# Changing a helical minibinder against pyruvate carboxylase subunit B

The target was pyruvate carboxylase subunit B from Geoglobus acetivorans, possibly just one domain of it. Its site was a helical surface with an acidic patch, a largely hydrophobic stretch and a group of arginines.

Target sequence: MSVYHDLKKSLEKYFEDVREGGFSYKRIEWELDNLIYPYIGNFLATGDISRDEARELFRYCEERLKEFREDL

Starting binder: SEEARRELEAMMRAARDLAEEIKTLKENGEYEKAEKALSNFLSQARAVILFFFLGDDDGGEYDDDIKALFKIINALKSMVPSN

In silico complex, binder last:
């Protein structure tokens, strides 16, 4: 079981929870900025995930964030 | 690319300046201002992070610098615990 797969599973659960909870785009964006991206970056900085793995996690988060964007 | 390097270096300077600002704000008891200053910086840092990882320029020779940025970010967060 890799650190990357653990992180990916956690992110999948996070986005499932915020969708069920009806969180706003701005709240999710704040959590990415302040909590999630620093958390991912810490594992990159310690060497527990590779640059390519971090790229995939950041891409996943950004694509999921777009799903909460209002059509306005 | 030269633009990517310049943006990363500017972000690193801003992070060091922010560390001093947070220290001063905490010494003055202005913890809410310190939290907001950190949050504003992290919002700007997200754009640099996304440019580095998801942009056209891979920036591979700056891997040590981006890792250092994350180390500084997490150090800054430890200075300003939220909730």
């Amino acid at each position: 079981m890799s650190v990357y797969h653990d992180l990916k599973k956690s992110l999948e659960k996070y986005f499932e929870d915020v969708r069920e909870g009806g969180f706003s785009y701005k709240r999710i964006e704040w959590e990415l900025d302040n909590l999630i991206y620093p958390y991912i970056g810490n594992f990159l900085a310690t060497g527990d995930i590779s640059r390519d793995e971090a790229r995939e996690l950041f891409r996943y988060c950004e694509e999921r964030l777009k799903e909460f964007r209002e059509d306005l | 690319s030269e633009e990517a390097r310049r943006e990363l270096e500017a972000m690193m300077r801003a992070a060091r300046d922010l560390a001093e600002e947070i220290k001063t704000l905490k010494e003055n008891g202005e913890y809410e201002k310190a939290e907001k200053a950190l949050s504003n910086f992290l919002s700007q840092a997200r754009a640099v992070i996304l440019f580095f990882f998801l942009g056209d320029d891979d920036g591979g020779e700056y891997d040590d610098d981006i890792k250092a940025l994350f180390k500084i970010i997490n150090a800054l967060k430890s200075m300003v615990p939220s909730n």

All structures and binding outcomes here were computed, not measured in experiments.

The binder used its second and third helices. Its R46 met the target's acidic E29, D33 and E62, its F53 and F70 lay against target L44 and F58, and its D63 paired with target R51. Each mutant was made from the baseline, the best design up to that point, and compared with it. Residues below belong to the binder unless marked as the target's.

## S43N+K71D

S43 in helix 2 grazed target D33, while K71 in helix 3 rested on target A45. This mutant came out behind in the prediction. N43 gained a hydrogen bond to target D33, but D71 hardly reached target A45, and K67 lost its packing on target L44. The losses along helix 3 may have outweighed the new bond.

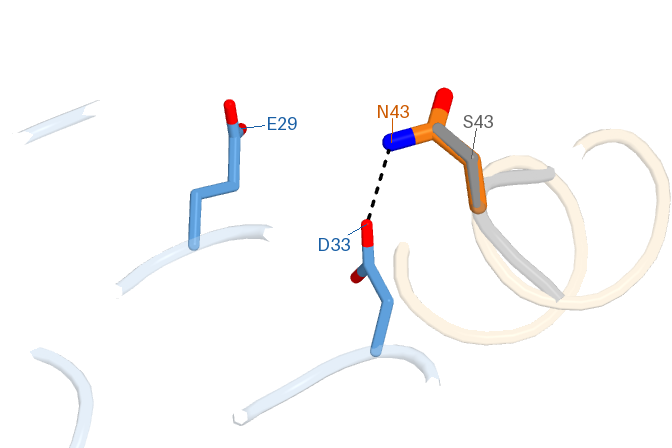
S43N is shown near target E29 and D33, with the old side chain gray, the new one orange and target residues blue. Each close-up shows one of several predicted models, with close polar atoms joined by dashes; the text follows the consensus of the predictions, so the two can differ.

## G59Q+N74L

Loop residue G59 brushed target R51, and N74 in helix 3 hydrogen-bonded to the backbone of target P38 and lay against target N42. Predicted binding was essentially unchanged. Q59 stayed marginal, and L74 lost the hydrogen bond and most of the packing, suggesting that neither contributed much.

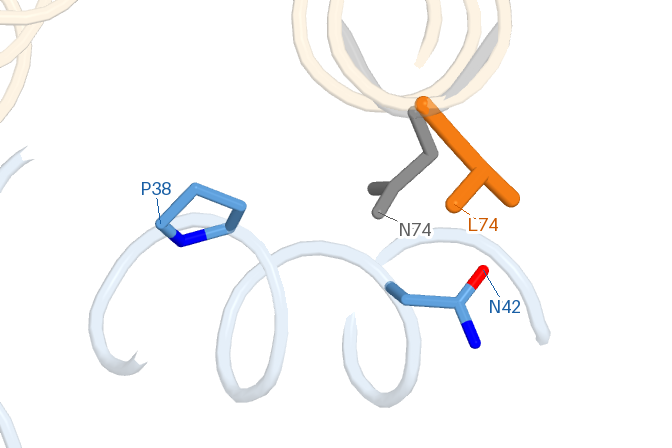
N74L is shown beside target P38 and N42.

## L8F+N74A

L8 in helix 1 had no lasting target contact, and N74 again started against target P38 and N42. The prediction put this mutant about level with the baseline. A74 only skimmed target N42 and F8 stayed off the interface, another sign that the asparagine was dispensable.

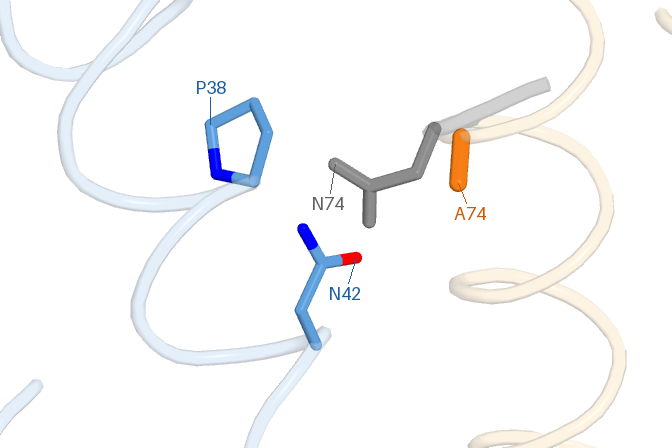
N74A appears with target P38 and N42.

## S43R+G59S+K71R+P81A

S43 and G59 lightly touched target D33 and R51, respectively, K71 lay on target A45, and P81, late in helix 3, had no steady partner. Predicted binding improved, and this mutant became the baseline.

The contacts did little to explain it. R43 and R71 only grazed the target, and S59 and A81 made no steady contact, although D63 added packing on target R51. Arginine at 43 may have complemented the acidic patch, and alanine generally suits a helix better than proline, but no change was tested alone.

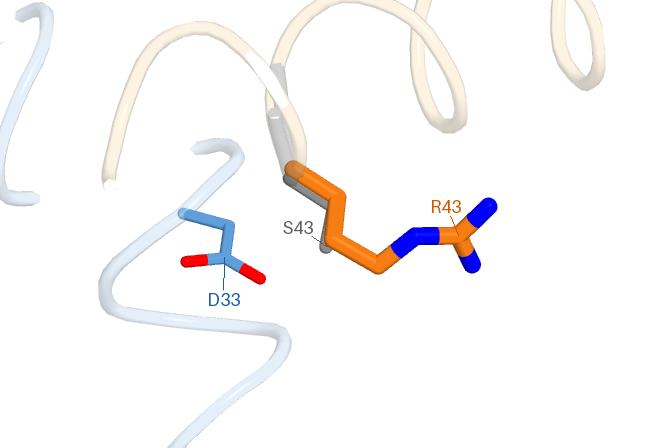
S43R is shown next to target D33.

## F53D+D63W+K67T

F53 in helix 2 nestled among target L44, R51, A54, R55 and F58. In helix 3, D63 formed a salt bridge with target R51, and K67 lay across target L44 and A45. The changes reduced predicted binding.

D53 paired with target R55 and R59 but abandoned the hydrophobic contacts. W63 covered much of that surface at the cost of its salt bridge, and T67 kept only target L44. Farther away, S39 lost its hydrogen bond to target W30, and R46 its salt bridge to target E29. The new interactions apparently could not replace the original arrangement.

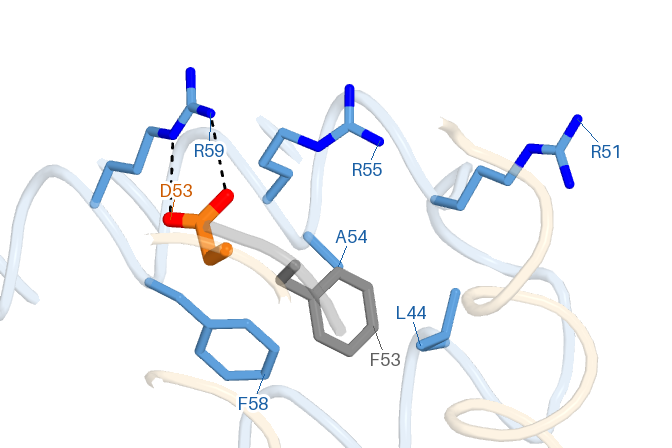
F53D is shown among target L44, R51, A54, R55, F58 and R59.

## L42V+R46K

In helix 2, L42 leaned on target N34, while R46 bridged target E29, D33 and E62 and lay against target Y37. This mutant fell far behind in the prediction, and no reliable complex emerged. Both changes look conservative, but valine is shorter and less suited to helices, and lysine lacks the broad guanidinium group that lets arginine engage several carboxylates. Either could have mattered.

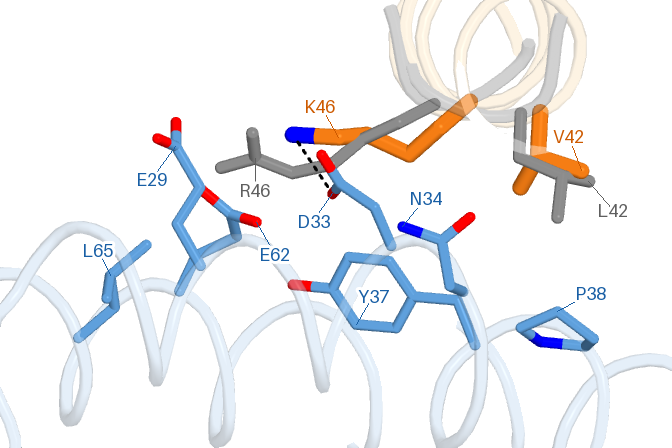
R46K and L42V appear with target E29, D33, N34, Y37, P38, E62 and L65.

## F53E+D58E+F70L

F53 and F70 shared target L44 and F58, with F70 also covering target G41, and loop residue D58 paired with target R51 and R55. Predicted binding was greatly reduced. The binder could not be placed with confidence, so new contacts were unknown. Removing both rings plausibly dismantled the hydrophobic center of the interface.

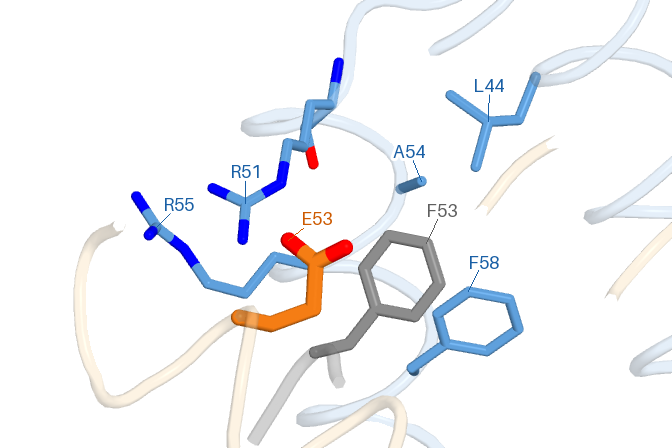
F53E is shown among target L44, R51, A54, R55 and F58.

## L42Q+R43Y+L50A+I73A

L42, L50 and I73 rested on target N34, E62 and P38, respectively, and R43 brushed target D33. The prediction left this mutant far behind, without a dependable binding geometry. Shrinking or polarizing several hydrophobic side chains probably removed support along both helices, though the lost charge at 43 may also have contributed.

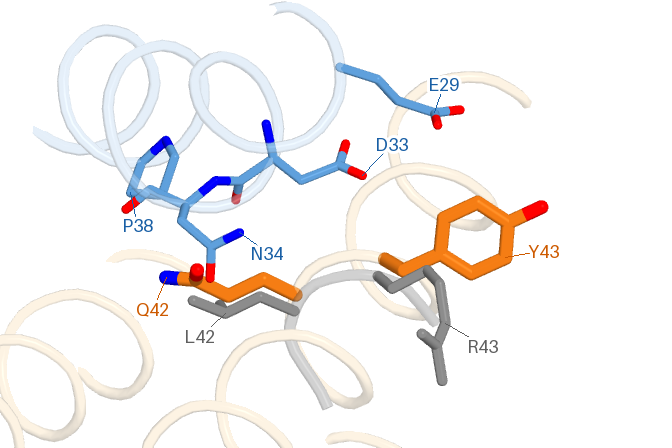
L42Q and R43Y appear near target E29, D33, N34 and P38.

## R46I+D57F+E61L+K67M

R46 held the target's acidic patch, and K67 touched target L44 and A45. In the loop, D57 just reached target R51 and E61 had no steady partner. Predicted binding declined.

I46 still lay against target D33 and Y37 but could form no salt bridges. M67 preserved the lysine's packing, while F57 and L61 stayed off the target. The lost charge at 46 seemed the likeliest cause, although I49 also slipped off target F58.

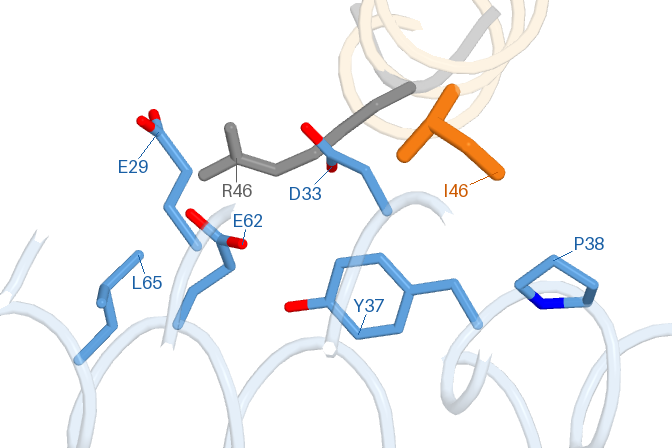
R46I is shown with target E29, D33, Y37, P38, E62 and L65.

## S39G+L54I

In helix 2, S39 hydrogen-bonded to target W30 and N34, and L54 lay along target R59 and E62. The pair came out behind in the prediction. I54 kept its neighbors and added target F58, but G39 had no hydroxyl to offer. The missing hydrogen bonds, or a helix loosened by glycine, may have cost more than the added packing returned.

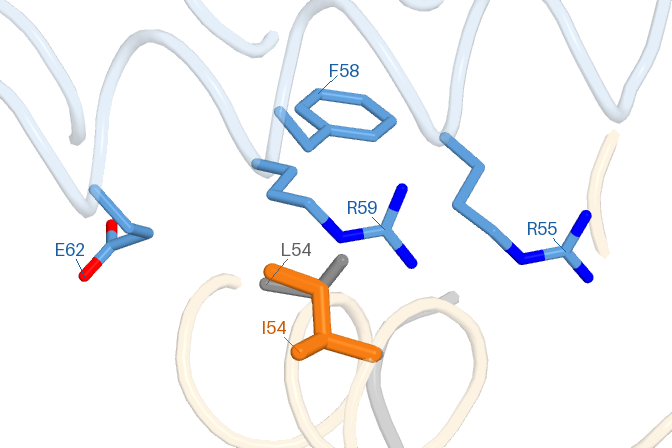
L54I appears beside target R55, F58, R59 and E62.

## R46W+F70Q

R46 was paired with the target's acids, and F70 covered target G41, L44 and F58. Predicted binding dropped sharply.

W46 spread over target D33, Y37, P38 and F58, and both new side chains hydrogen-bonded to the target backbone. Yet the salt bridges at 46 were gone, and Q70 no longer packed against target L44 or F58. The new contacts were probably poor substitutes, putting an uncharged ring by the acids and a polar amide by the hydrophobic surface.

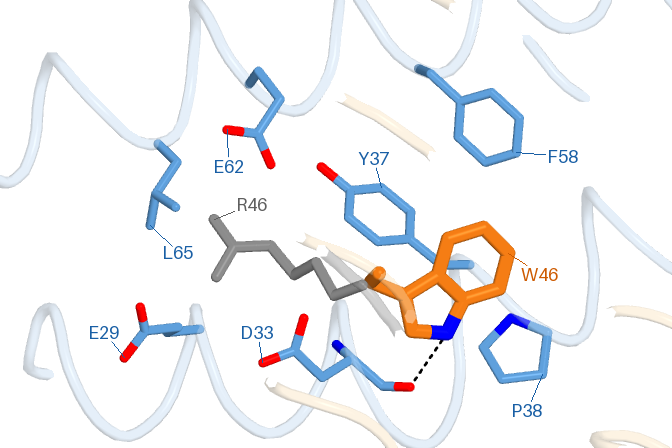
R46W is shown with target E29, D33, Y37, P38, F58, E62 and L65.

## E3R+M12F

E3 and M12 sat in helix 1, neither in steady contact with the target. This mutant came out ahead in the prediction, and both changes were carried forward. R3 and F12 also stayed off the interface, so contacts offered no explanation. An effect on the binder's own packing or overall charge was possible.

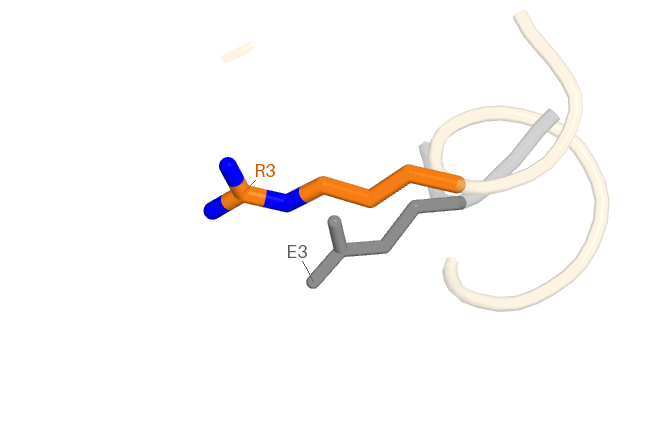
E3R is shown with no target residue close enough to draw.

## L42M+D58N+G60D+F70Q

L42 touched target N34, D58 paired with target R51 and R55, G60 grazed target R51, and F70 sat over target G41, L44 and F58. Predicted binding was much reduced, and the binder's placement was uncertain. F70Q had again accompanied a large loss, pointing toward the ring, although neutralizing D58 would also have removed salt bridges.

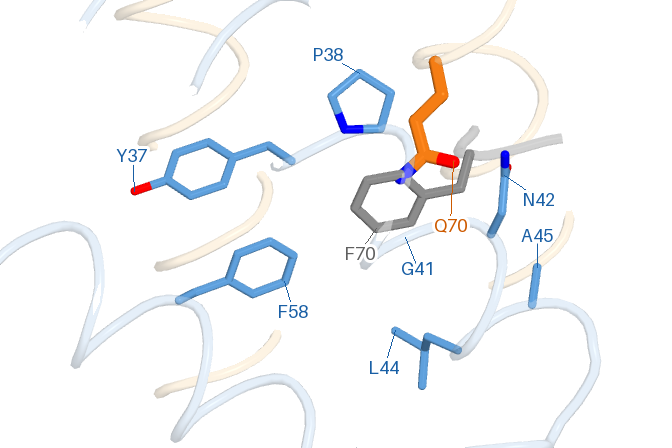
F70Q appears among target Y37, P38, G41, N42, L44, A45 and F58.

## L50D+F53N+R71Q

L50 lay on target E62, and F53 on target L44, R51, R55 and F58. In this baseline, R71 packed against target A45 and hydrogen-bonded to its backbone. The mutant finished far behind in the prediction, with no trustworthy complex to inspect. D50 may have been repelled by target E62, and N53 was probably too small and polar to replace the ring.

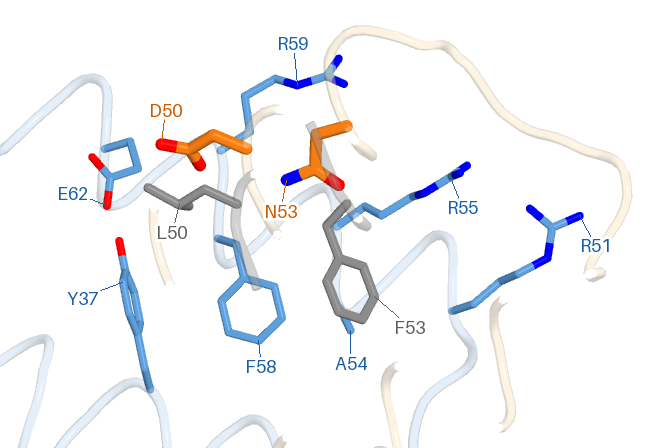
F53N and L50D appear with target Y37, R51, A54, R55, F58, R59 and E62.

## D63N+R71D

D63 formed its salt bridge with target R51, while R71 held target A45. Together the changes reduced predicted binding. N63 retained only a hydrogen bond to target R51, and D71 scarcely met target A45. Losing the charge pair or the long side chain could explain this, and aspartate at 71 had accompanied a setback before.

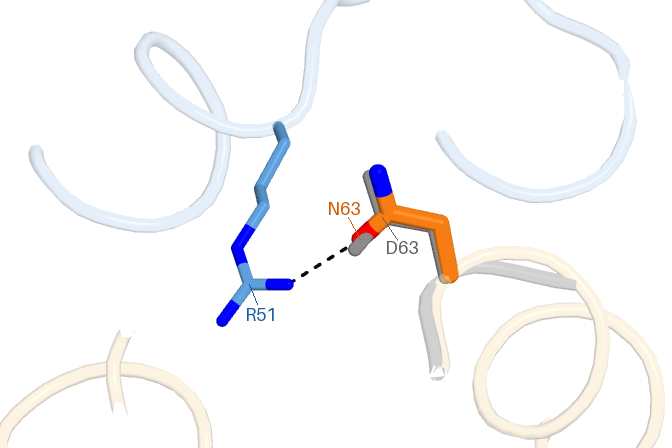
D63N is shown beside target R51.

## E20A+K77Q

E20 in helix 1 was off the interface, whereas K77 in helix 3 hydrogen-bonded to the backbone of target N34 and rested on target P38. Predicted binding held about steady, and the baseline stayed. Q77 reproduced both interactions, suggesting that the charge was unnecessary. N74 traded its bond to target P38 for packing on target N42.

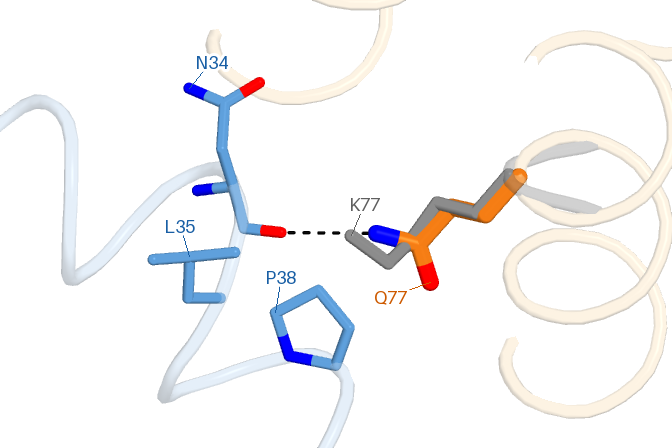
K77Q is shown with target N34, L35 and P38.

## N28A+I72V

Neither N28 in helix 1 nor I72 in helix 3 had a lasting target contact. The prediction was effectively a tie, and neither change was kept. A28 and V72 remained off the interface, where the fold apparently tolerated smaller side chains.

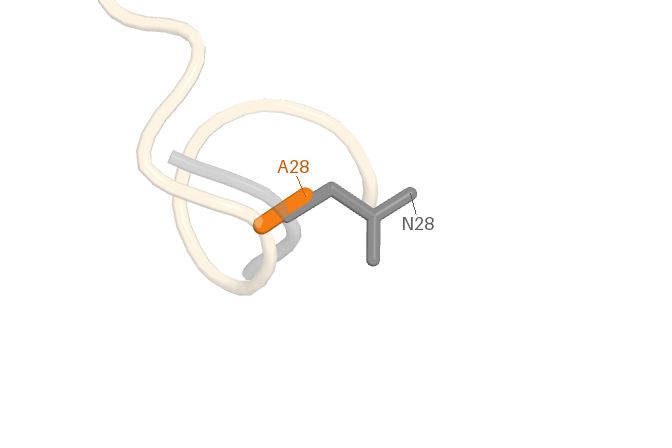
N28A appears without any target residue near enough to draw.

## A4L+G60S+K77Q

A4 in helix 1 had no steady target partner, G60 brushed target R51, and K77 engaged target N34 and P38. Predicted binding improved, making this mutant the baseline.

Each new residue behaved much like its predecessor. Elsewhere, F52 gained packing on target R51 and F53 on target A54, while L54, D58 and N74 each lost an interaction. Since K77Q had been neutral alongside E20A, a subtle adjustment from A4L or G60S was plausible, but the contacts did not settle it.

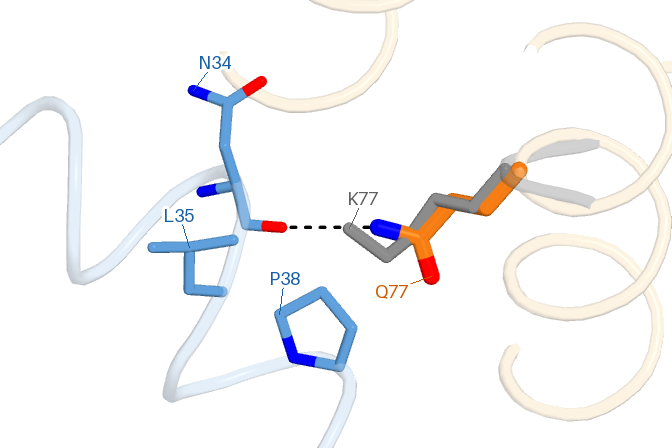
K77Q appears beside target N34, L35 and P38.

## I66K+F70M+Q77Y

In helix 3, I66 skimmed target L44, F70 covered target G41, L44 and F58, and Q77 met target N34 and P38. A large reduction in predicted binding followed, with no convincing placement of the binder. Methionine may have fitted over the target glycine less well than a flat ring, but the charge at 66 or the bulk at 77 could also have been responsible.

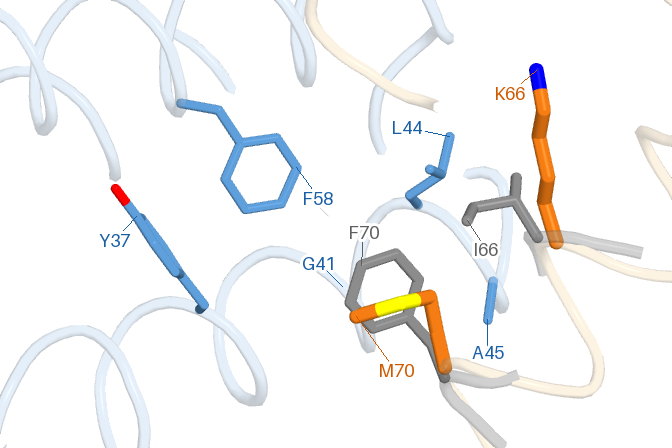
F70M and I66K appear with target Y37, G41, L44, A45 and F58.

## The resulting design and the target's preferences

The best design carried E3R+A4L+M12F+S43R+G59S+G60S+K71R+K77Q+P81A and came out far ahead of the start in the prediction. In its confidently modelled interface, R43 formed salt bridges with target E29 and D33, and S59 hydrogen-bonded to target R51. Neither interaction had been evident when those changes first appeared.

Final binder: SERLRRELEAMFRAARDLAEEIKTLKENGEYEKAEKALSNFLRQARAVILFFFLGDDDSSEYDDDIKALFRIINALQSMVASN

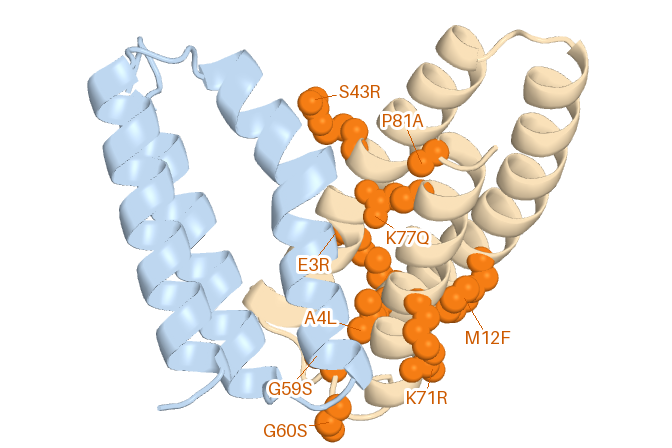
The whole final complex is shown with the target pale blue, the binder pale orange and side chains that differ from the start as orange spheres.

The predictions favored matching each part of the site. The acidic patch suited arginine at binder position 46, probably helped by another at 43. The surface around target L44 and F58 suited phenylalanines at 53 and 70, with hydrophobic support from L42, I49, L50 and I73. At the edges, the favored designs kept S39 for target W30 and N34, D63 for target R51, and lysine or glutamine at 77 for the target backbone. Position 74 was permissive.

The predictions argued against replacing R46, even with lysine, putting polar residues at 53, giving up the ring at 70, or introducing glycine at 39 or aspartate at 50 or 71. Every mutant combined several changes, so these preferences remain inferences, best supported by the recurring losses at 46, 53 and 70.